# Substitutions in a minibinder against a cysteine-rich VLP domain

The surface this binder covers is built largely from loops, with helices along one side. It offers a patch of nonpolar side chains, a stretch of exposed backbone and several positive charges. The target is a cysteine-rich VLP domain-containing protein from Eubacteriales, and the sequence shown may be one domain of it.

Target sequence: MDIRCKRCLLREMANEDMYHRIQRTIDAIPPKLRCSKVEYDARLALCKECEKLIGGMCRVCGCFVEVRAAKKSEHCPGIPRRWDGL

Starting minibinder, 92 residues: NDAELSGSKDADELELFFGAMLFQARKFAEENGEDEKEIKRLIRIALREARKKLRRDGSITLREVRDLLIEVIGDKSVAERLLEEVLENPNQ

In silico complex, binder last:
């Protein structure tokens, strides 16, 4: 069974400590440097279609995509990039 | 060509990656015949070295983190298994 249901995996992050740590990290991003909801959702939609995403983490950089995609100037670490800095 | 561990991390991404590794350390140690307390100690040393490199260079790649783990743990097989376990099962 393929567990690449990214939306399901995000909701099923059974590690509540990691989920809360990820949320705190996103909340700490200065508002000026954070993506809008529309930009963020668009980036996450692209990550959810990527085979490199497992359990919320992109294996190219070892980064939780929910954190990385929230940073306006950041880009997808893949080659080719699925999304670019803003 | 994403399989080469080439993606860069900033500070908060580095901390979260090592947090996931420390979270799994007990299970990893039990499954691989390693001492949990020693593995956690070595992971924390590797994190300290990774922080230094990040400050110096402005970024750190996942490959560089792997290389630090190999150096600090002193056992390439153990270090690589630990890294792969986090990448394949970040929430276990």
């Amino acid at each position: 069974m393929d567990i690449r249901c990214k939306r399901c995996l995000l909701r099923e992050m059974a590690n509540e400590d990691m989920y809360h740590r990820i949320q705190r990290t996103i909340d700490a991003i200065p508002p000026k440097l954070r993506c809008s909801k529309v930009e963020y959702d668009a980036r996450l939609a692209l990550c959810k279609e990527c085979e490199k995403l497992i359990g919320g983490m992109c294996r190219v950089c070892g980064c939780f995509v929910e954190v990385r995609a929230a940073k306006k100037s950041e880009h997808c670490p893949g080659i080719p990039r699925r999304w670019d800095g803003l | 060509n994403d399989a080469e561990l080439s993606g860069s991390k900033d500070a908060d991404e580095l901390e979260l990656f090592f947090g996931a590794m420390l979270f799994q350390a007990r299970k990893f140690a039990e499954e691989n015949g390693e001492d949990e307390k020693e593995i956690k100690r070595l992971i924390r040393i590797a994190l300290r070295e990774a922080r230094k490199k990040l400050r110096r260079d402005g970024s750190i790649t996942l490959r560089e983190v792997r290389d630090l783990l190999i150096e600090v743990i002193g056992d390439k097989s153990v270090a690589e298994r630990l890294l792969e376990e986090v990448l394949e099962n970040p929430n276990q």

The structures and all effects on binding are computed predictions, presumably reasonable guesses, and none has been measured. Every substitution is in the binder, and each mutant is made from the running best and compared with it.

## Glutamate 13 to valine, leucine 87 to phenylalanine

Q: Glu13, in helix 1, rests against target Cys63 and forms salt bridges with Arg68 and Lys71. The binder's Leu87, in helix 4, lies against target Arg59. What happens with valine and phenylalanine in their places?

A: A large predicted loss. The mutant cannot be placed reliably on the target, so there are no contacts to show which substitution is responsible.

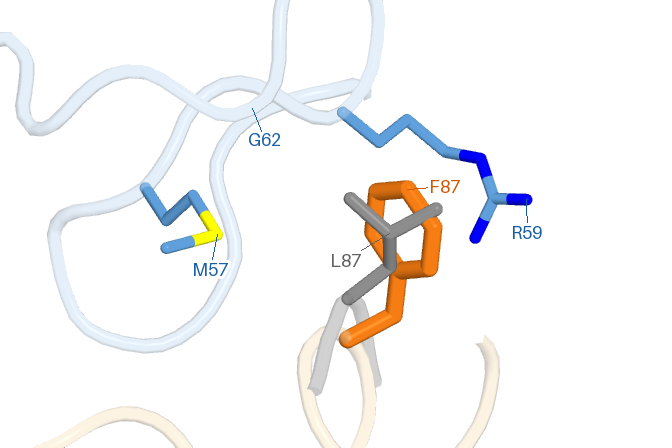
Leucine 87 to phenylalanine, laid onto the earlier pose, with the old side chain gray, the new one orange and target Met57, Arg59 and Gly62 blue. Each close-up shows one of several predicted models, with close polar atoms joined by dashes; the text goes by what most predictions agree on, which may be fewer bonds.

## Aspartate 2 to asparagine, glycine 7 to tryptophan

Q: In the binder's opening loop, Asp2 grazes target Lys52 and Ile79, while Gly7 pairs backbone to backbone with target Val60. How do asparagine and tryptophan fare?

A: This mutant is predicted to bind much more weakly. Asn2 makes no lasting contact, and Trp7 only brushes target Cys61. Binder Ser8 and Lys9 lose their hydrogen bonds to the target, suggesting that the bulky ring displaces the loop.

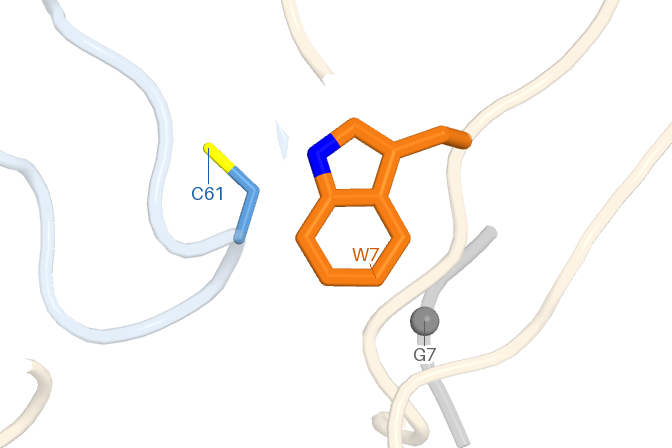
Glycine 7 to tryptophan near target Cys61, with the old binder laid onto the new pose.

## Phenylalanine 17 to tryptophan

Q: Phe17, in helix 1, sits against target Met57 and Gly62. What does a larger ring do?

A: The predicted loss is large, and no dependable binding arrangement emerges. Packing against glycine means lying close to backbone, which probably leaves too little room for tryptophan.

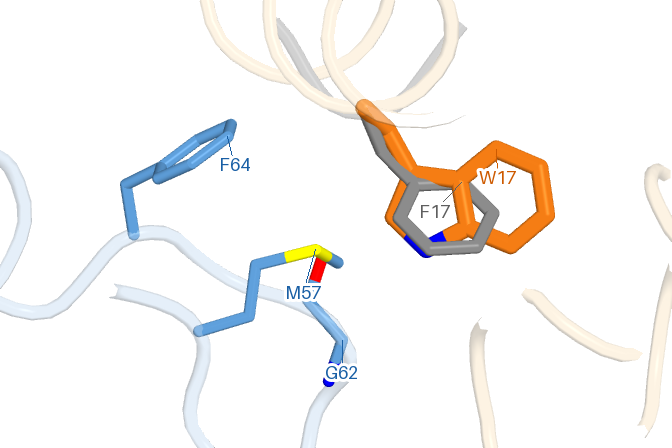
Phenylalanine 17 to tryptophan beside target Met57, Gly62 and Phe64.

## Phenylalanine 23 to tryptophan

Q: Farther along helix 1, Phe23 just reaches target Asn15. What does tryptophan do here?

A: Predicted binding is about unchanged, and the starting design remains the running best. Trp23 lies against target Asn15 and Asp17, and binder Asn89 and Gln92 meet target Ile3. Covering polar side chains with a ring may offer little.

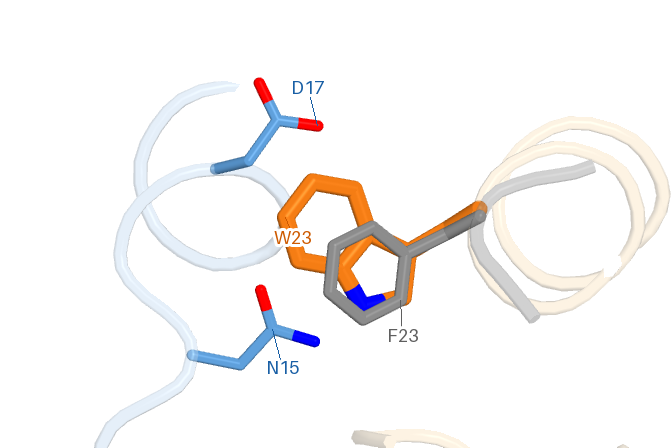
Phenylalanine 23 to tryptophan beside target Asn15 and Asp17.

## Aspartate 12 to leucine, glutamate 88 to alanine

Q: Asp12, in helix 1, touches target Thr25 and forms a salt bridge with Lys71. Binder Glu88, in helix 4, pairs with target Arg59. What if both become nonpolar?

A: The result is a predicted loss. Leu12 still touches Thr25, while Ala88 only skims target Ile3, Arg4 and Ile54. The missing salt bridges are a plausible cause, though their shares cannot be separated.

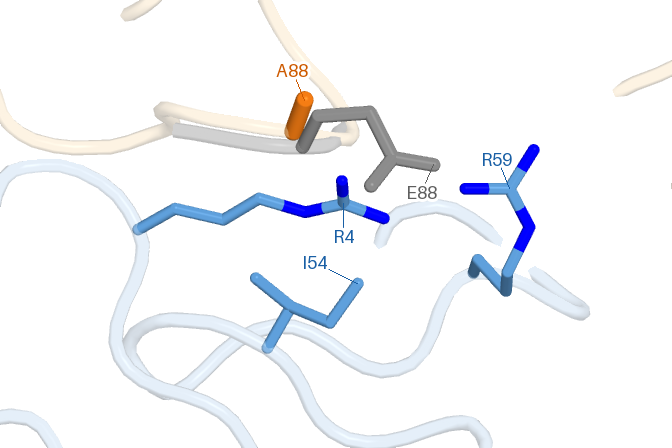
Glutamate 88 to alanine near target Arg4, Ile54 and Arg59.

## Phenylalanine 17 to histidine, proline 90 to leucine

Q: Phe17 covers target Met57 and Gly62, and Pro90, in the binder's tail, nestles among target Ile54, Gly55, Met57 and Phe64. How do histidine and leucine compare?

A: They bring a large predicted loss, with no reliable placement on the target. A more polar ring may suit this patch poorly, or the tail may need proline's rigidity.

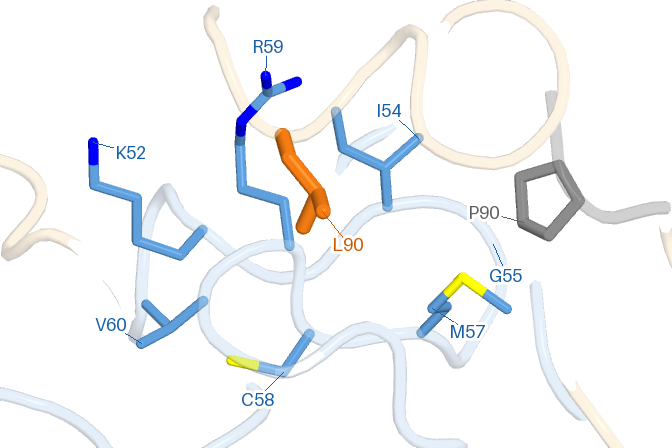
Proline 90 to leucine, laid onto the earlier pose, near target Ile54, Gly55 and Met57.

## Glycine 19 to isoleucine, valine 86 to methionine

Q: Gly19, in helix 1, grazes target Met18 and Arg21, and Val86, in helix 4, contacts target Met57. What comes of larger nonpolar side chains?

A: Little changes in predicted binding, so neither is kept. Ile19 settles against Met18 and Arg21, and Met86 retains the Met57 contact. Binder Asp12 and Glu84 lose their salt bridges, perhaps offsetting the added packing.

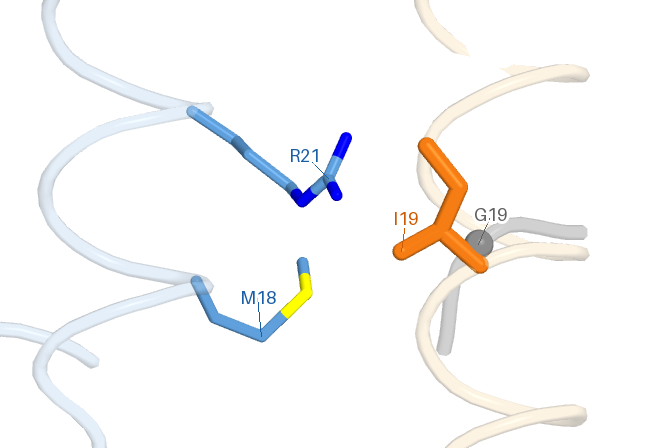
Glycine 19 to isoleucine beside target Met18 and Arg21.

## Glycine 7 to tyrosine, phenylalanine 17 to tyrosine

Q: Gly7 hydrogen-bonds to the backbone of target Val60, and Phe17 lies on target Met57 and Gly62. What if both become tyrosine?

A: The mutant is predicted to bind far more weakly. Tyr17 keeps the same partners, and Tyr7 reaches target Cys61, Arg68 and Pro77, hydrogen-bonding to Arg68. However, the backbone bonds of binder residues 7 and 8 disappear. Loop displacement may outweigh the new contacts, though Tyr17's hydroxyl could also be costly.

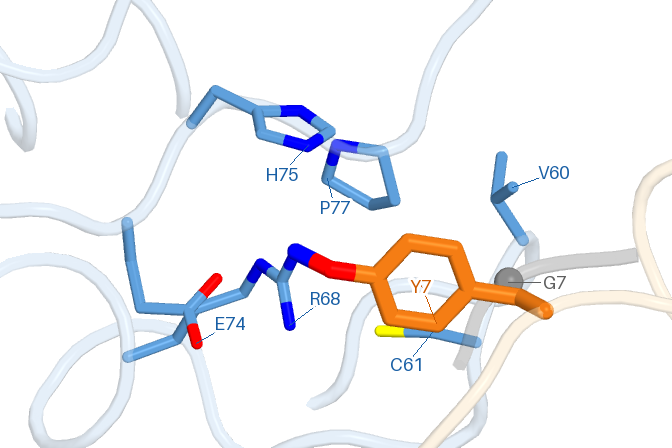
Glycine 7 to tyrosine among target Val60, Cys61, Arg68 and Pro77.

## Asparagine 91 to alanine

Q: In the tail, Asn91 touches target Met13 and hydrogen-bonds to the backbone of target Gly55. What follows from trimming it to alanine?

A: A predicted gain makes this the running best. Ala91 contacts target Met13 and Asn15, and its backbone hydrogen-bonds to Asn15. The smaller side chain may let the tail settle more comfortably.

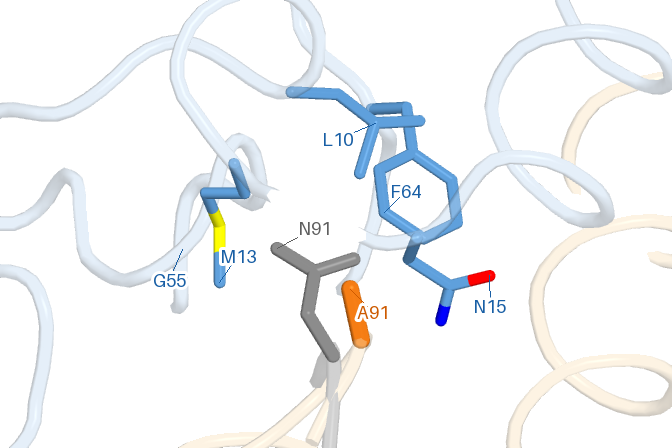
Asparagine 91 to alanine near target Met13, Asn15 and Gly55.

## Aspartate 12 to glutamate, glutamate 13 to aspartate

Q: Both helix 1 acids pair with target Lys71. Asp12 also touches target Thr25, and Glu13 reaches target Cys63 and Arg68. What does exchanging their lengths do?

A: Binding is predicted to weaken. Glu12 keeps the old contacts, while Asp13 holds Cys63 and Lys71 but loses Arg68. Since overall charge is unchanged, the placement of the carboxylates probably matters.

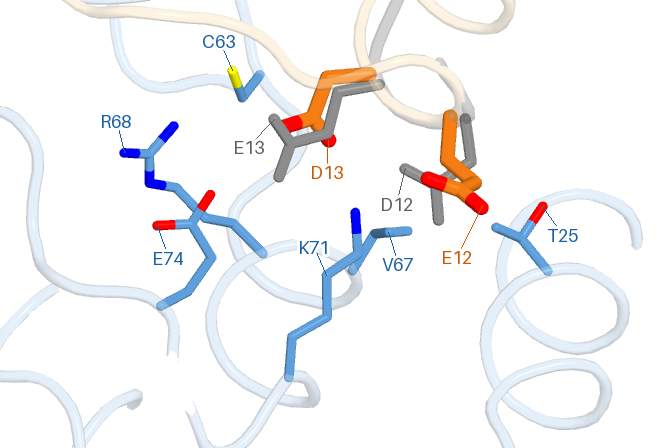
Aspartate 12 to glutamate and glutamate 13 to aspartate near target Thr25, Cys63, Arg68 and Lys71.

## Lysine 9 to methionine, glutamate 13 to asparagine

Q: Lys9, in the opening loop, hydrogen-bonds to the backbone of target Cys61 and Gly62. Glu13 pairs with target Arg68 and Lys71 and sits near target Glu74. What happens when both become neutral?

A: The mutant is predicted to bind more tightly, and both substitutions join Ala91 in the running best. Met9 lies along target Cys61, Gly62 and Cys63. Asn13 touches Cys63 and hydrogen-bonds to the backbone of target Phe64. These contacts, with less repulsion from Glu74, may together outweigh the lost salt bridges.

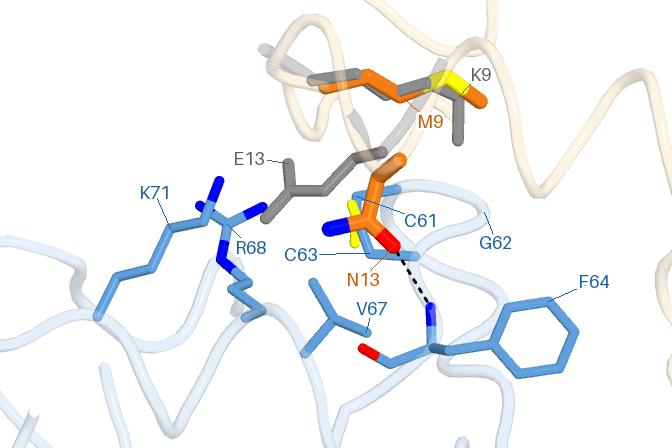
Lysine 9 to methionine and glutamate 13 to asparagine beside target Cys61, Gly62, Cys63 and Phe64.

## Glycine 7 to tryptophan, asparagine 13 to valine

Q: Gly7 and Asn13 hydrogen-bond to the target backbone at Val60 and Phe64, respectively. How do tryptophan and valine perform?

A: A large predicted loss follows. Trp7 contacts target Val60, Cys61 and Pro77, and Val13 touches target Cys63. Those backbone bonds are gone, as is the bond from binder Ser8 to target Arg68. Nonpolar contact seems a poor replacement here.

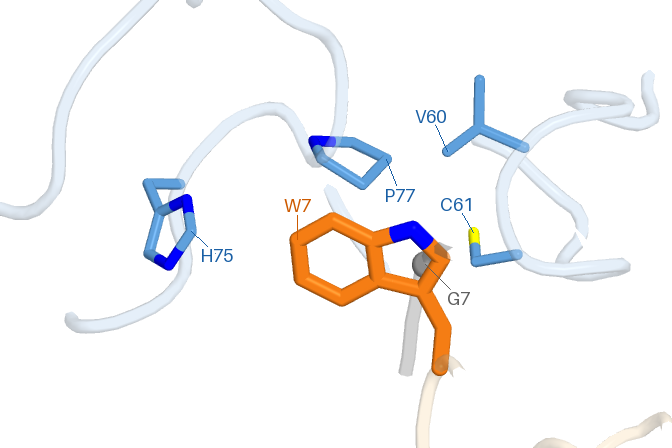
Glycine 7 to tryptophan among target Val60, Cys61, His75 and Pro77.

## Glycine 19 to aspartate, asparagine 89 to histidine

Q: Gly19 now only skims target Arg21, and Asn89, in the tail, lightly touches target Ile3 and Arg4. What do aspartate and histidine bring?

A: They give a predicted gain, and both are carried forward. Asp19 rests against target Met18 and forms a salt bridge with Arg21. His89 lies against target Asp2, Ile3 and Arg4. Firmer contact at either site could explain the result.

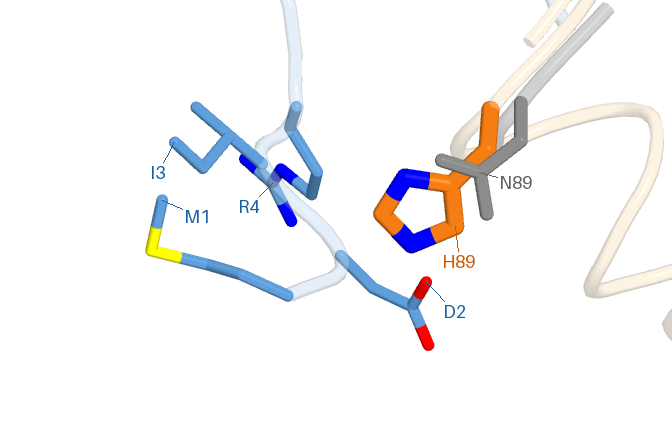
Asparagine 89 to histidine beside target Asp2, Ile3 and Arg4.

## Histidine 89 to leucine, proline 90 to isoleucine

Q: His89 meets the target's N-terminal segment, and Pro90 sits among target Ile54, Gly55, Met57 and Phe64. What if both become branched and nonpolar?

A: Predicted binding is much weaker. Both residues leave their sites, with Leu89 grazing target Asn15 and Ile90 grazing target Met13 and Asn15. Proline's shape probably positions the tail in a way that hydrophobicity cannot, although losing histidine may contribute.

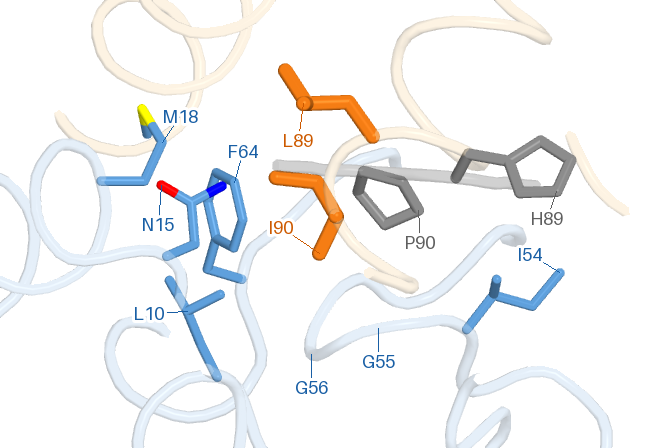
Histidine 89 to leucine and proline 90 to isoleucine, with target Asn15, Ile54, Gly55 and Phe64.

## Serine 6 to glutamate, leucine 87 to lysine

Q: Ser6, in the opening loop, now pairs backbone to backbone with target Val60, and Leu87 leans on target Arg59. What is the effect of charging both?

A: This mutant is predicted to bind more weakly. Glu6 keeps the backbone bond. Lys87 still touches Arg59 but puts positive charge beside it, making repulsion the likelier explanation.

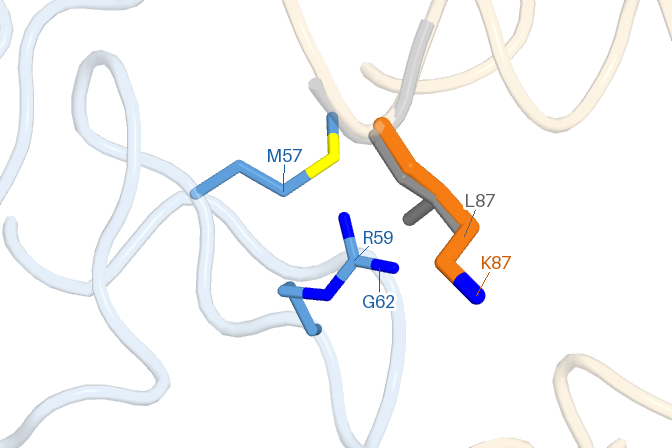
Leucine 87 to lysine near target Met57, Arg59 and Gly62.

## Leucine 5 to phenylalanine, aspartate 19 to isoleucine

Q: Leu5, in the opening loop, brushes target Arg59 and Val60. Asp19 touches target Met18 and pairs with Arg21. How do phenylalanine and isoleucine compare?

A: The prediction is roughly level, and the running best stands. Phe5 stays as peripheral as leucine, and Ile19 contacts Arg21 without a salt bridge. That bridge therefore appears dispensable.

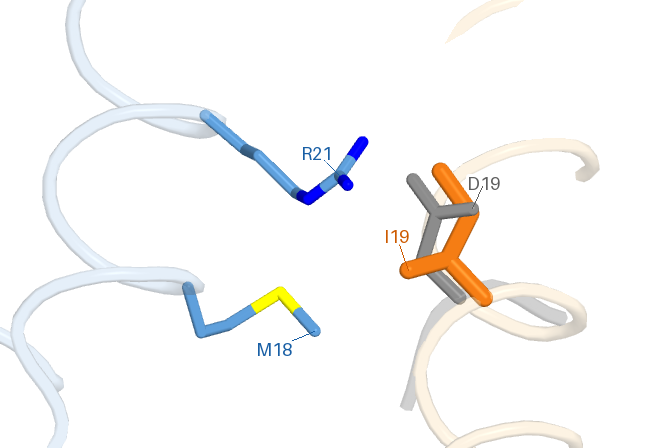
Aspartate 19 to isoleucine beside target Met18 and Arg21.

## Glutamate 88 to tyrosine

Q: Glu88, in helix 4, now forms salt bridges with target Arg4 and Arg59. What does tyrosine do in its place?

A: There is no appreciable predicted change, so glutamate stays. Tyr88 lies against target Arg4, Ile54 and Arg59 and hydrogen-bonds to Arg59, which plausibly compensates for the lost charge pairing.

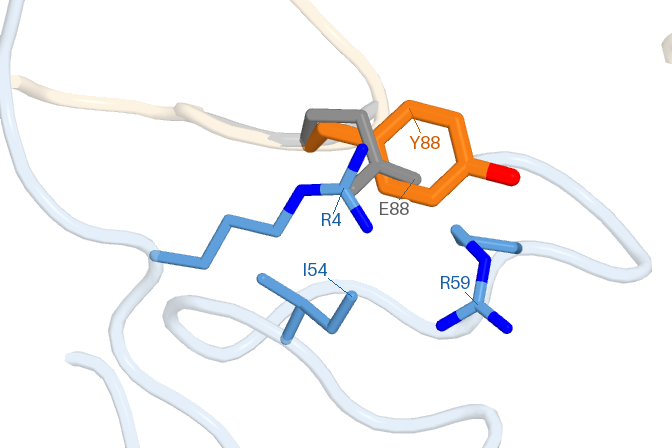
Glutamate 88 to tyrosine among target Arg4, Ile54 and Arg59.

## What this target wants from a binder

The best design overall carries lysine 9 to methionine, glutamate 13 to asparagine, glycine 19 to aspartate, asparagine 89 to histidine and asparagine 91 to alanine. It is predicted to bind far more tightly than the start, with a confidently modelled interface.

Final sequence: NDAELSGSMDADNLELFFDAMLFQARKFAEENGEDEKEIKRLIRIALREARKKLRRDGSITLREVRDLLIEVIGDKSVAERLLEEVLEHPAQ

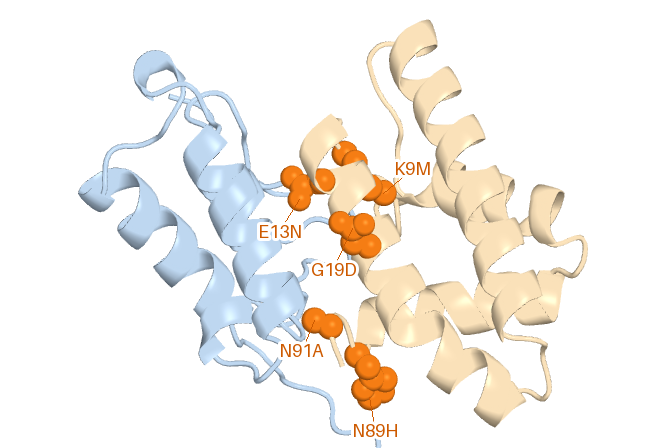
The final complex, with the target pale blue, the binder pale orange and the side chains that differ from the start as orange spheres.

The predictions favor a close-fitting nonpolar center, with binder Leu16, Phe17 and Pro90 covering the patch around target Met57 and Phe64. Beside it, they favor hydrogen bonds to exposed target backbone, from the loop at Ser6 and Gly7 and from Asn13, accompanied by nonpolar Met9. In the binder's tail, they favor a small residue at 91. His89 and Asp19 are favored as a pair, although position 19 also appears to accept isoleucine.

Near the target's positive charges, the predictions favor keeping binder Asp12, an uncharged Leu87 and a long side chain at 88 that can bond to arginine, either glutamate or tyrosine.

They disfavor tryptophan at 17. With less certainty, because these substitutions come paired with others, they also disfavor aromatic rings at 7, valine at 13, lysine at 87 and replacement of Pro90. Extra bulk at the edges, at binder positions 5 and 23, brings no evident predicted gain.